User: A methionine on a helix lies at the heart of this site on a MarR family transcriptional regulator from Micrococcaceae. How does this 69-residue minibinder meet it?

Target: MTASDYQQLVVLLQEFSQATDRYVESTGAQFGTHRTDMNALSIIMKYQQRGALPSPKDLSHELQLSSPATTAMLDRLARLGMIERLRSDQDRRVIRISPTDKARLKGRQMFMPLGMKMMEVIGTYNDQELQIVTRFMNDAIAGVDAARQEAVTQSPANPSNPPAGTSINR

Starting binder: DDPADIVNKAPPTPEGVKTIFNTVLKLMKELKAGGYSEEEYEARYELIEFLMFVFMQKGIAAQAREAQQ

Computed backbone of the complex, before any changes:
Amino acid sequence: MTASDYQQLVVLLQEFSQATDRYVESTGAQFGTHRTDMNALSIIMKYQQRGALPSPKDLSHELQLSSPATTAMLDRLARLGMIERLRSDQDRRVIRISPTDKARLKGRQMFMPLGMKMMEVIGTYNDQELQIVTRFMNDAIAGVDAARQEAVTQSPANPSNPPAGTSINR
Amino acid sequence: DDPADIVNKAPPTPEGVKTIFNTVLKLMKELKAGGYSEEEYEARYELIEFLMFVFMQKGIAAQAREAQQ
């Protein structure tokens, strides 16, 4: 391993993130949906896999959107036939967002090819290689989450004291 | 050799999860080889989709069992 190998791994993580973003952007444009709309549908599907349905407030939080932006997005998805707003029998102010059959079909059309391609890629590796890659990916995800937490605590709007000996710059 | 039967019988272990993975890859190769009617293609595509879901669920269960041992 050379210093160039370490830099290459960092760049490859960025390039993978950008490649998945391009995939979502391309498939969204082909089906007449925007990236934010596709992210929202993905989150709604994730809730449904767990036997739940998100509220507009859950989606606002998950997507980091303002309340008005969330409403506009949900109105657009409803017009496209992708979601329904369901009201609770117990409290009609409680609104849950459910995906339609059209959204499920479109989600399959958009993400099934990516999933199949990724399984093909994974299938070219042996068990030992996959164990190493899996450990690396888990550590990288945790590292991104840790960096995000540190950036939030060190922002000018929300400053904090870093641990002694920790460099805030460089 | 029934893919659904193979997947259903696979234990929630690393070995069982690998069996499911390889079964899905085989079905994907068969689908690419073609020669199916539109109805057969859709049925096989839906089967692959379902088995990919089962693969993920049994993988999660296998990881949970290893963490508890």

Expert: That methionine is target M119, surrounded by binder F21, V24 and L25 from helix 2 and M52 from helix 3. Target M112 and M116 extend the nonpolar patch, while binder K18 and K32 form salt bridges with target D127 and E120. All structures and outcomes here are computed rather than measured, so they may be mistaken.

User: On binder helix 3, F50 has no steady contact and F53 grazes target Q49. Would the F50D/F53D variant bind more weakly than the start, or more strongly?

Expert: Much more strongly, by prediction, so it becomes the reference, the design each new variant builds on and is compared with. D50 forms a salt bridge with target R108, and D53 brushes target R108 and M112, although some contacts elsewhere lapse. Acids probably suit the arginine's surroundings better than poorly packed rings do.

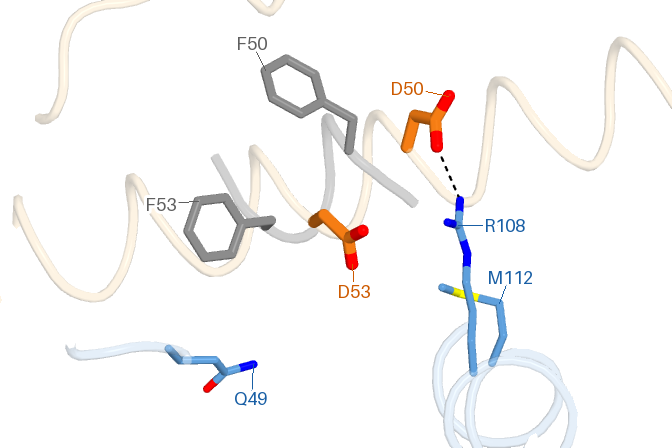
F50D/F53D near target Q49, R108 and M112, with old side chains gray, new ones orange and target residues blue. These views use one predicted model apiece and draw its polar contacts as dashes; the description keeps to bonds found in a majority of the models.

User: Binder E49 lies against target R108 and M112, pairing with the arginine's charge. Could E49Y cost the binder some of its grip?

Expert: No, the predicted grip stays about as before, and the reference stands. Tyrosine loses the salt bridge but touches both residues, so its ring may make up the difference.

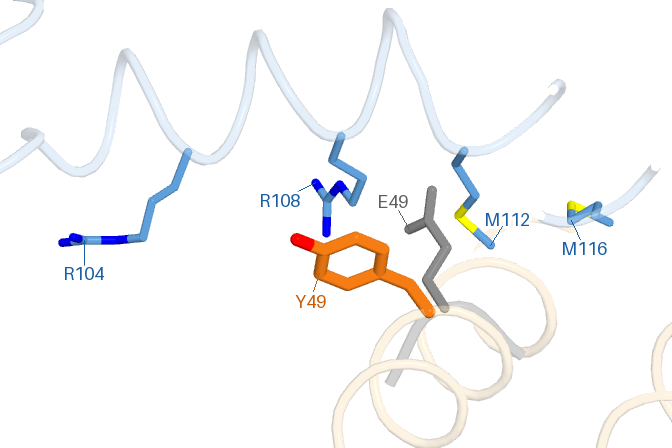
E49Y beside target R104, R108, M112 and M116.

User: On binder helix 2, F21 covers target M119, I122 and G123, and L25 now meets target E120. Would swapping in F21I/L25Y be an upgrade?

Expert: No, a large predicted downgrade. The variant cannot be placed confidently on the target, so there are no reliable contacts to explain it.

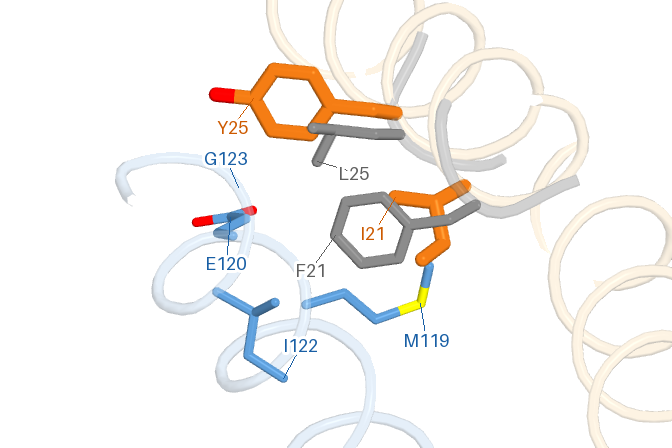
F21I/L25Y laid onto the reference pose, by target M119, E120, I122 and G123.

User: Binder M28, on helix 2, touches target M116, M119 and E120, while E49 pairs with target R108. How does M28I/E49D alter the interaction?

Expert: The modelled interaction is enhanced, and this variant becomes the reference. Both positions keep their partners. Binder Y45 and I48 gain packing against target M112 and K32 regains its bridge to target E120, though M52 leaves target M116. The shorter side chains may let the helices settle closer, but neither can be credited alone.

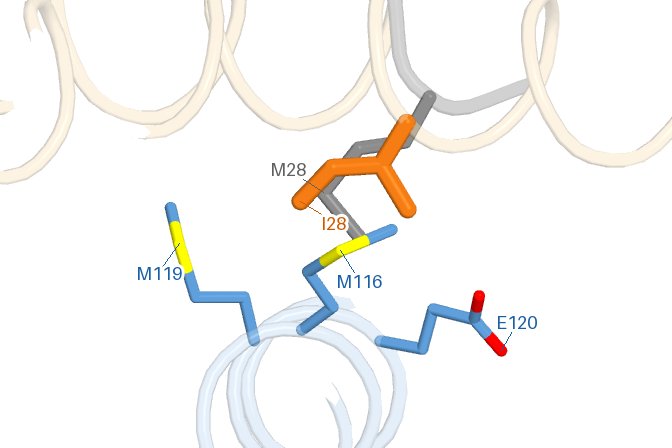
M28I against target M116, M119 and E120.

User: Binder L31 skims target M116, and M52 rests on target M112, G115 and M119. Classify L31K/M52E as affinity-enhancing, affinity-reducing or neutral.

Expert: Strongly affinity-reducing, in the prediction. K31 finds no steady partner, and E52 retains only target M119. A charge at 52 is probably costly because it must shed water against a nonpolar patch, though K31 may contribute.

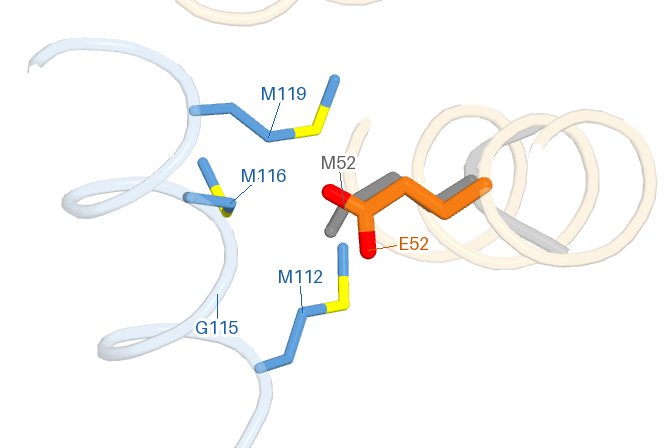
M52E facing target M112, G115, M116 and M119.

User: Binder K32 bridges to target E120 near the like charge of target K117, and binder E46 bridges to target R108. Would K32R/E46T bind more weakly or more strongly?

Expert: Probably neither; predicted binding is roughly equal. R32 keeps both the bridge and the nearby like charge, T46 only grazes target R108, and binder M52 loses target M112. The bridge from position 46 seems dispensable.

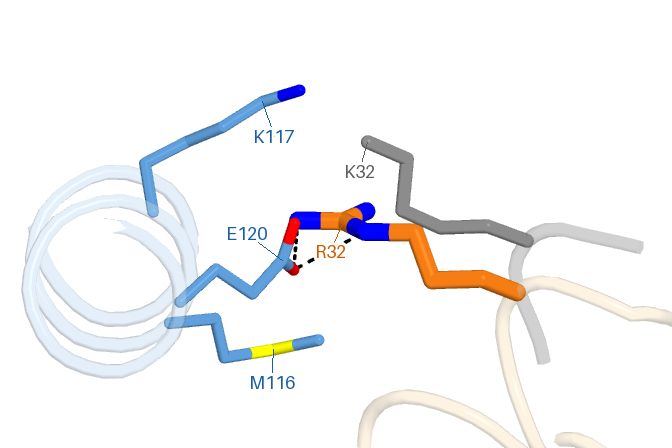
K32R near target M116, K117 and E120.

User: Binder F21 spans target M119, I122 and G123, and V24 also meets M119. Could F21M/V24I cost some grip?

Expert: Yes, the computed grip loosens. Both new residues touch target M119, but position 21 loses I122 and G123. New contacts from binder L25 to target M119 and D50 to target R108 apparently cannot replace the ring's broad coverage.

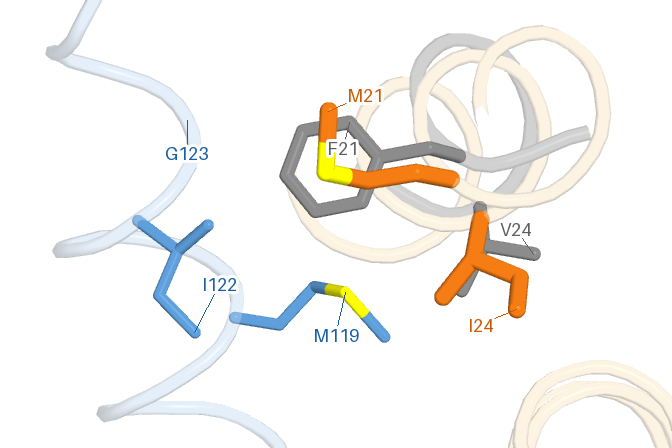
F21M/V24I beside target M119, I122 and G123.

User: On binder helix 3, M52 contacts target M112, G115 and M119, while M56 has no steady partner. Suppose someone swaps in M52Y/M56I. Is that an upgrade?

Expert: No, more of a wash in the prediction, so neither is kept. Y52 covers the same residues and I56 brushes target Q49. Binder D53 gains a bridge to target R108 as I48 loses target M112. Position 52 seems to accept another large, mostly nonpolar side chain.

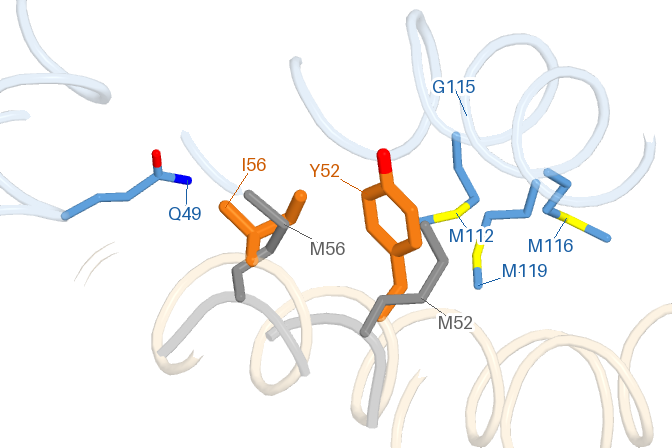
M52Y/M56I with target Q49, M112, G115, M116 and M119.

User: Binder E46, on helix 3, pairs with target R108. State how E46D alters the interaction.

Expert: It leaves the predicted interaction essentially unaltered, and E46 stays. Aspartate makes the same salt bridge, so the acid's length appears to matter little.

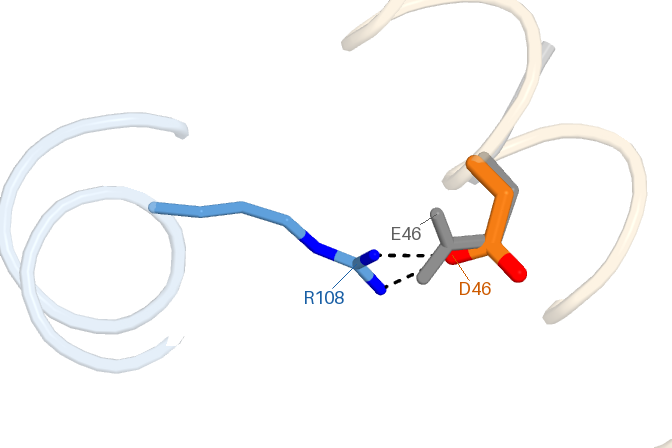
E46D next to target R108.

User: Binder F21 sits on target M119, I122 and G123, and I28 on target M116, M119 and E120. Is F21W/I28Y affinity-enhancing, affinity-reducing or neutral?

Expert: It is expected to be sharply affinity-reducing. No dependable bound arrangement emerges, so it is only a guess that the larger rings crowd each other around target M119.

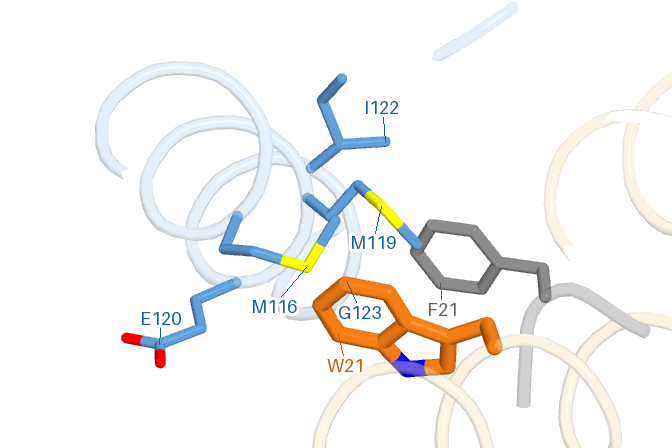
F21W with target M116, M119, E120, I122 and G123.

User: Starting from those same contacts, would F21H/I28V bind more weakly than the reference, or more strongly?

Expert: Far more weakly, as modelled. H21 touches target M119 and I122 and hydrogen-bonds to the M119 backbone, but loses G123. V28 reaches only target M116. A hydrogen bond probably cannot repay the nonpolar packing lost across both positions.

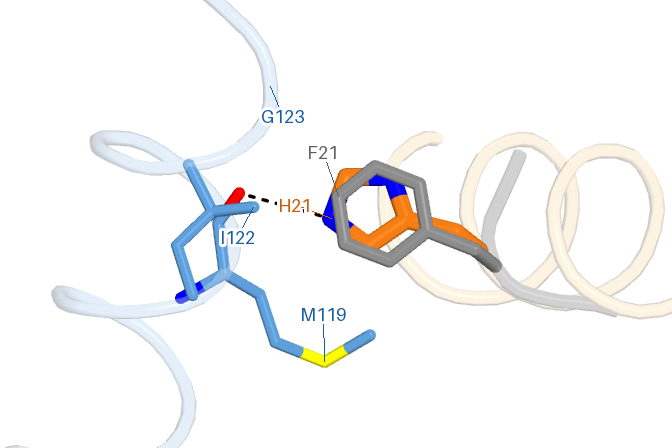
F21H by target M119, I122 and G123.

User: Binder L25 leans on target E120, and I48 on target M112 and M116. Could L25P/I48V weaken the grip?

Expert: Yes, the predicted grip loosens greatly. The binder's placement becomes uncertain, so contacts offer no explanation. Proline lacks the backbone hydrogen a helix relies on and may distort helix 2, though I48V could share the blame.

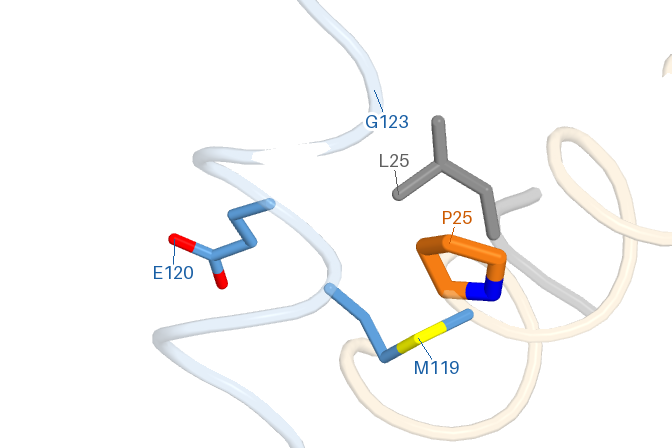
L25P near target M119, E120 and G123.

User: Suppose L25K alone replaces that leucine against target E120. Would that be an upgrade?

Expert: No, a predicted downgrade. K25 forms no salt bridge with target E120 and merely skims M119 and G123. Leucine's packing seems worth more than an opposite charge that stays unpaired.

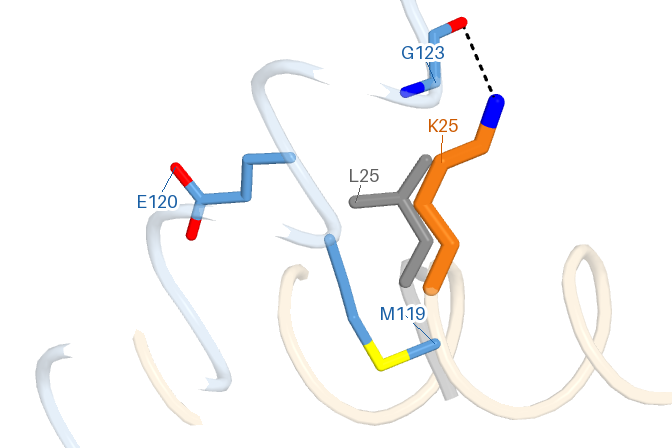
L25K beside target M119, E120 and G123.

User: Binder I60, on helix 3, only just reaches target Q49. How does I60F alter the interaction?

Expert: The computed interaction is enhanced, making this variant the reference. F60 lies against target K46, Q49 and R50, and binder D53 gains a hydrogen bond to target Q49. These polar target residues have nonpolar carbon stems, which probably give the ring a surface to rest on.

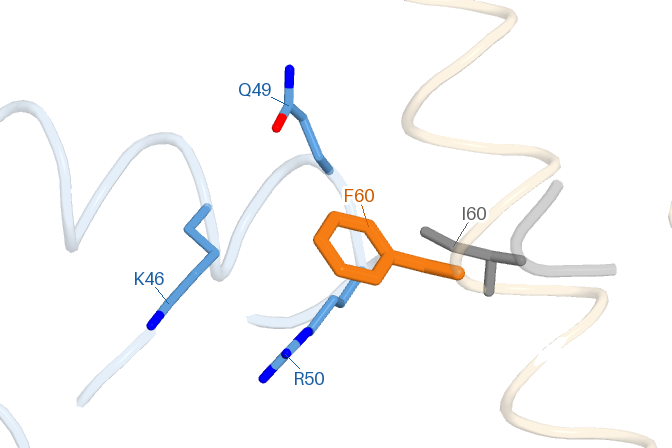
I60F against target K46, Q49 and R50.

User: Binder I28 contacts target M116, M119 and E120, and Y45 covers target M112 and M116. How would you classify I28M/Y45K for affinity?

Expert: Heavily affinity-reducing, by prediction. M28 misses target M119, K45 has no steady contact, and binder D53 loses its hydrogen bond. Taking the ring off the methionines plausibly hurts, but its effect cannot be separated from the return to M28.

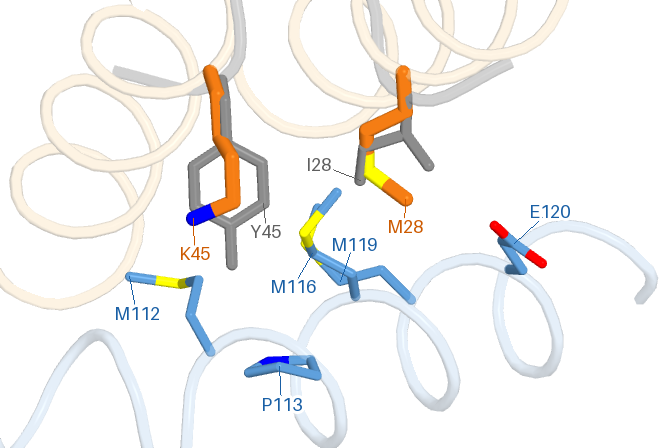
I28M/Y45K with target M112, P113, M116, M119 and E120.

User: Binder F21 still spans target M119, I122 and G123, while E46 now only grazes target R108. Would F21L/E46Y bind more weakly or more strongly?

Expert: Weaker binding is expected. Y46 settles against target R108, but L21 holds only target M119. Binder L25 shifts from target E120 to M119, I28 loses that methionine, and K18 adds packing against target D127. As with methionine at 21, reduced coverage is the likely cause.

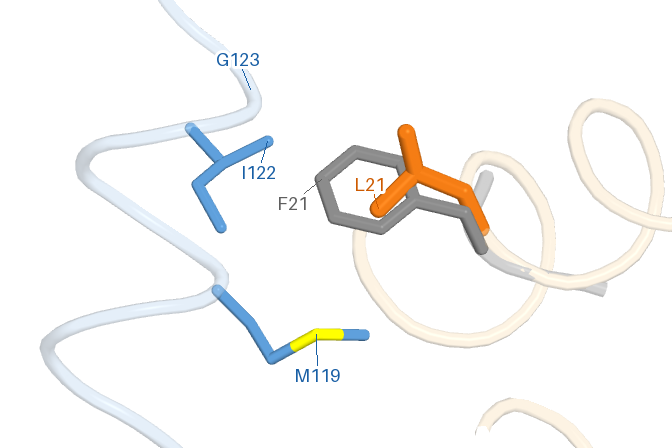
F21L facing target M119, I122 and G123.

User: Given that light touch between binder E46 and target R108, could E46D cost the current reference some grip?

Expert: No, the modelled grip stays much as before, and the reference is unchanged. D46 has no steady target contact, again suggesting that this position contributes little.

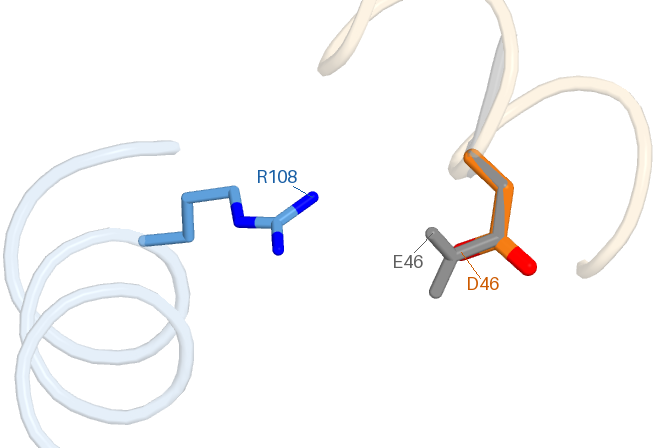
E46D and target R108.

User: Which design ranks best overall, and what does this target want from a binder?

Expert: The best carries M28I/E49D/F50D/F53D/I60F. Its interface is confidently modelled, and its predicted binding is far better than the start's.

Its sequence: DDPADIVNKAPPTPEGVKTIFNTVLKLIKELKAGGYSEEEYEARYELIDDLMDVFMQKGFAAQAREAQQ

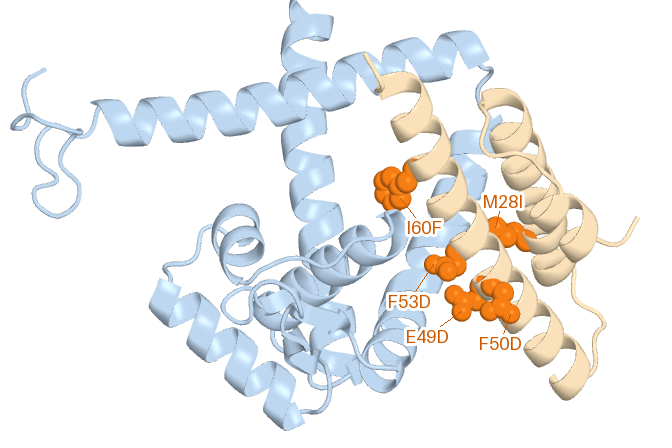
The whole complex, with the target pale blue, the binder pale orange and side chains that differ from the start as orange spheres.

The predictions favor nonpolar cover over target M112, M116 and M119. On the binder, that means phenylalanine at 21, reaching on to target I122 and G123, with L25 and I28 along the same helix. Helix 3 supplies Y45, I48 and a large, mostly nonpolar residue at 52. Phenylalanine at 60 extends the interface to target K46, Q49 and R50.

Around that core, they favor aspartates at binder 49, 50 and 53. In the best design D49 pairs with target R108 and D53 hydrogen-bonds to target Q49, though D50 keeps no steady contact. Binder K18 and K32 meet target D127 and E120, while position 46 appears tolerant.

They disfavor variants that replace binder F21, put charge at 25, 45 or 52, place proline in helix 2, or use tyrosine or valine at 28. Most of those substitutions come in pairs, so individual blame remains an inference.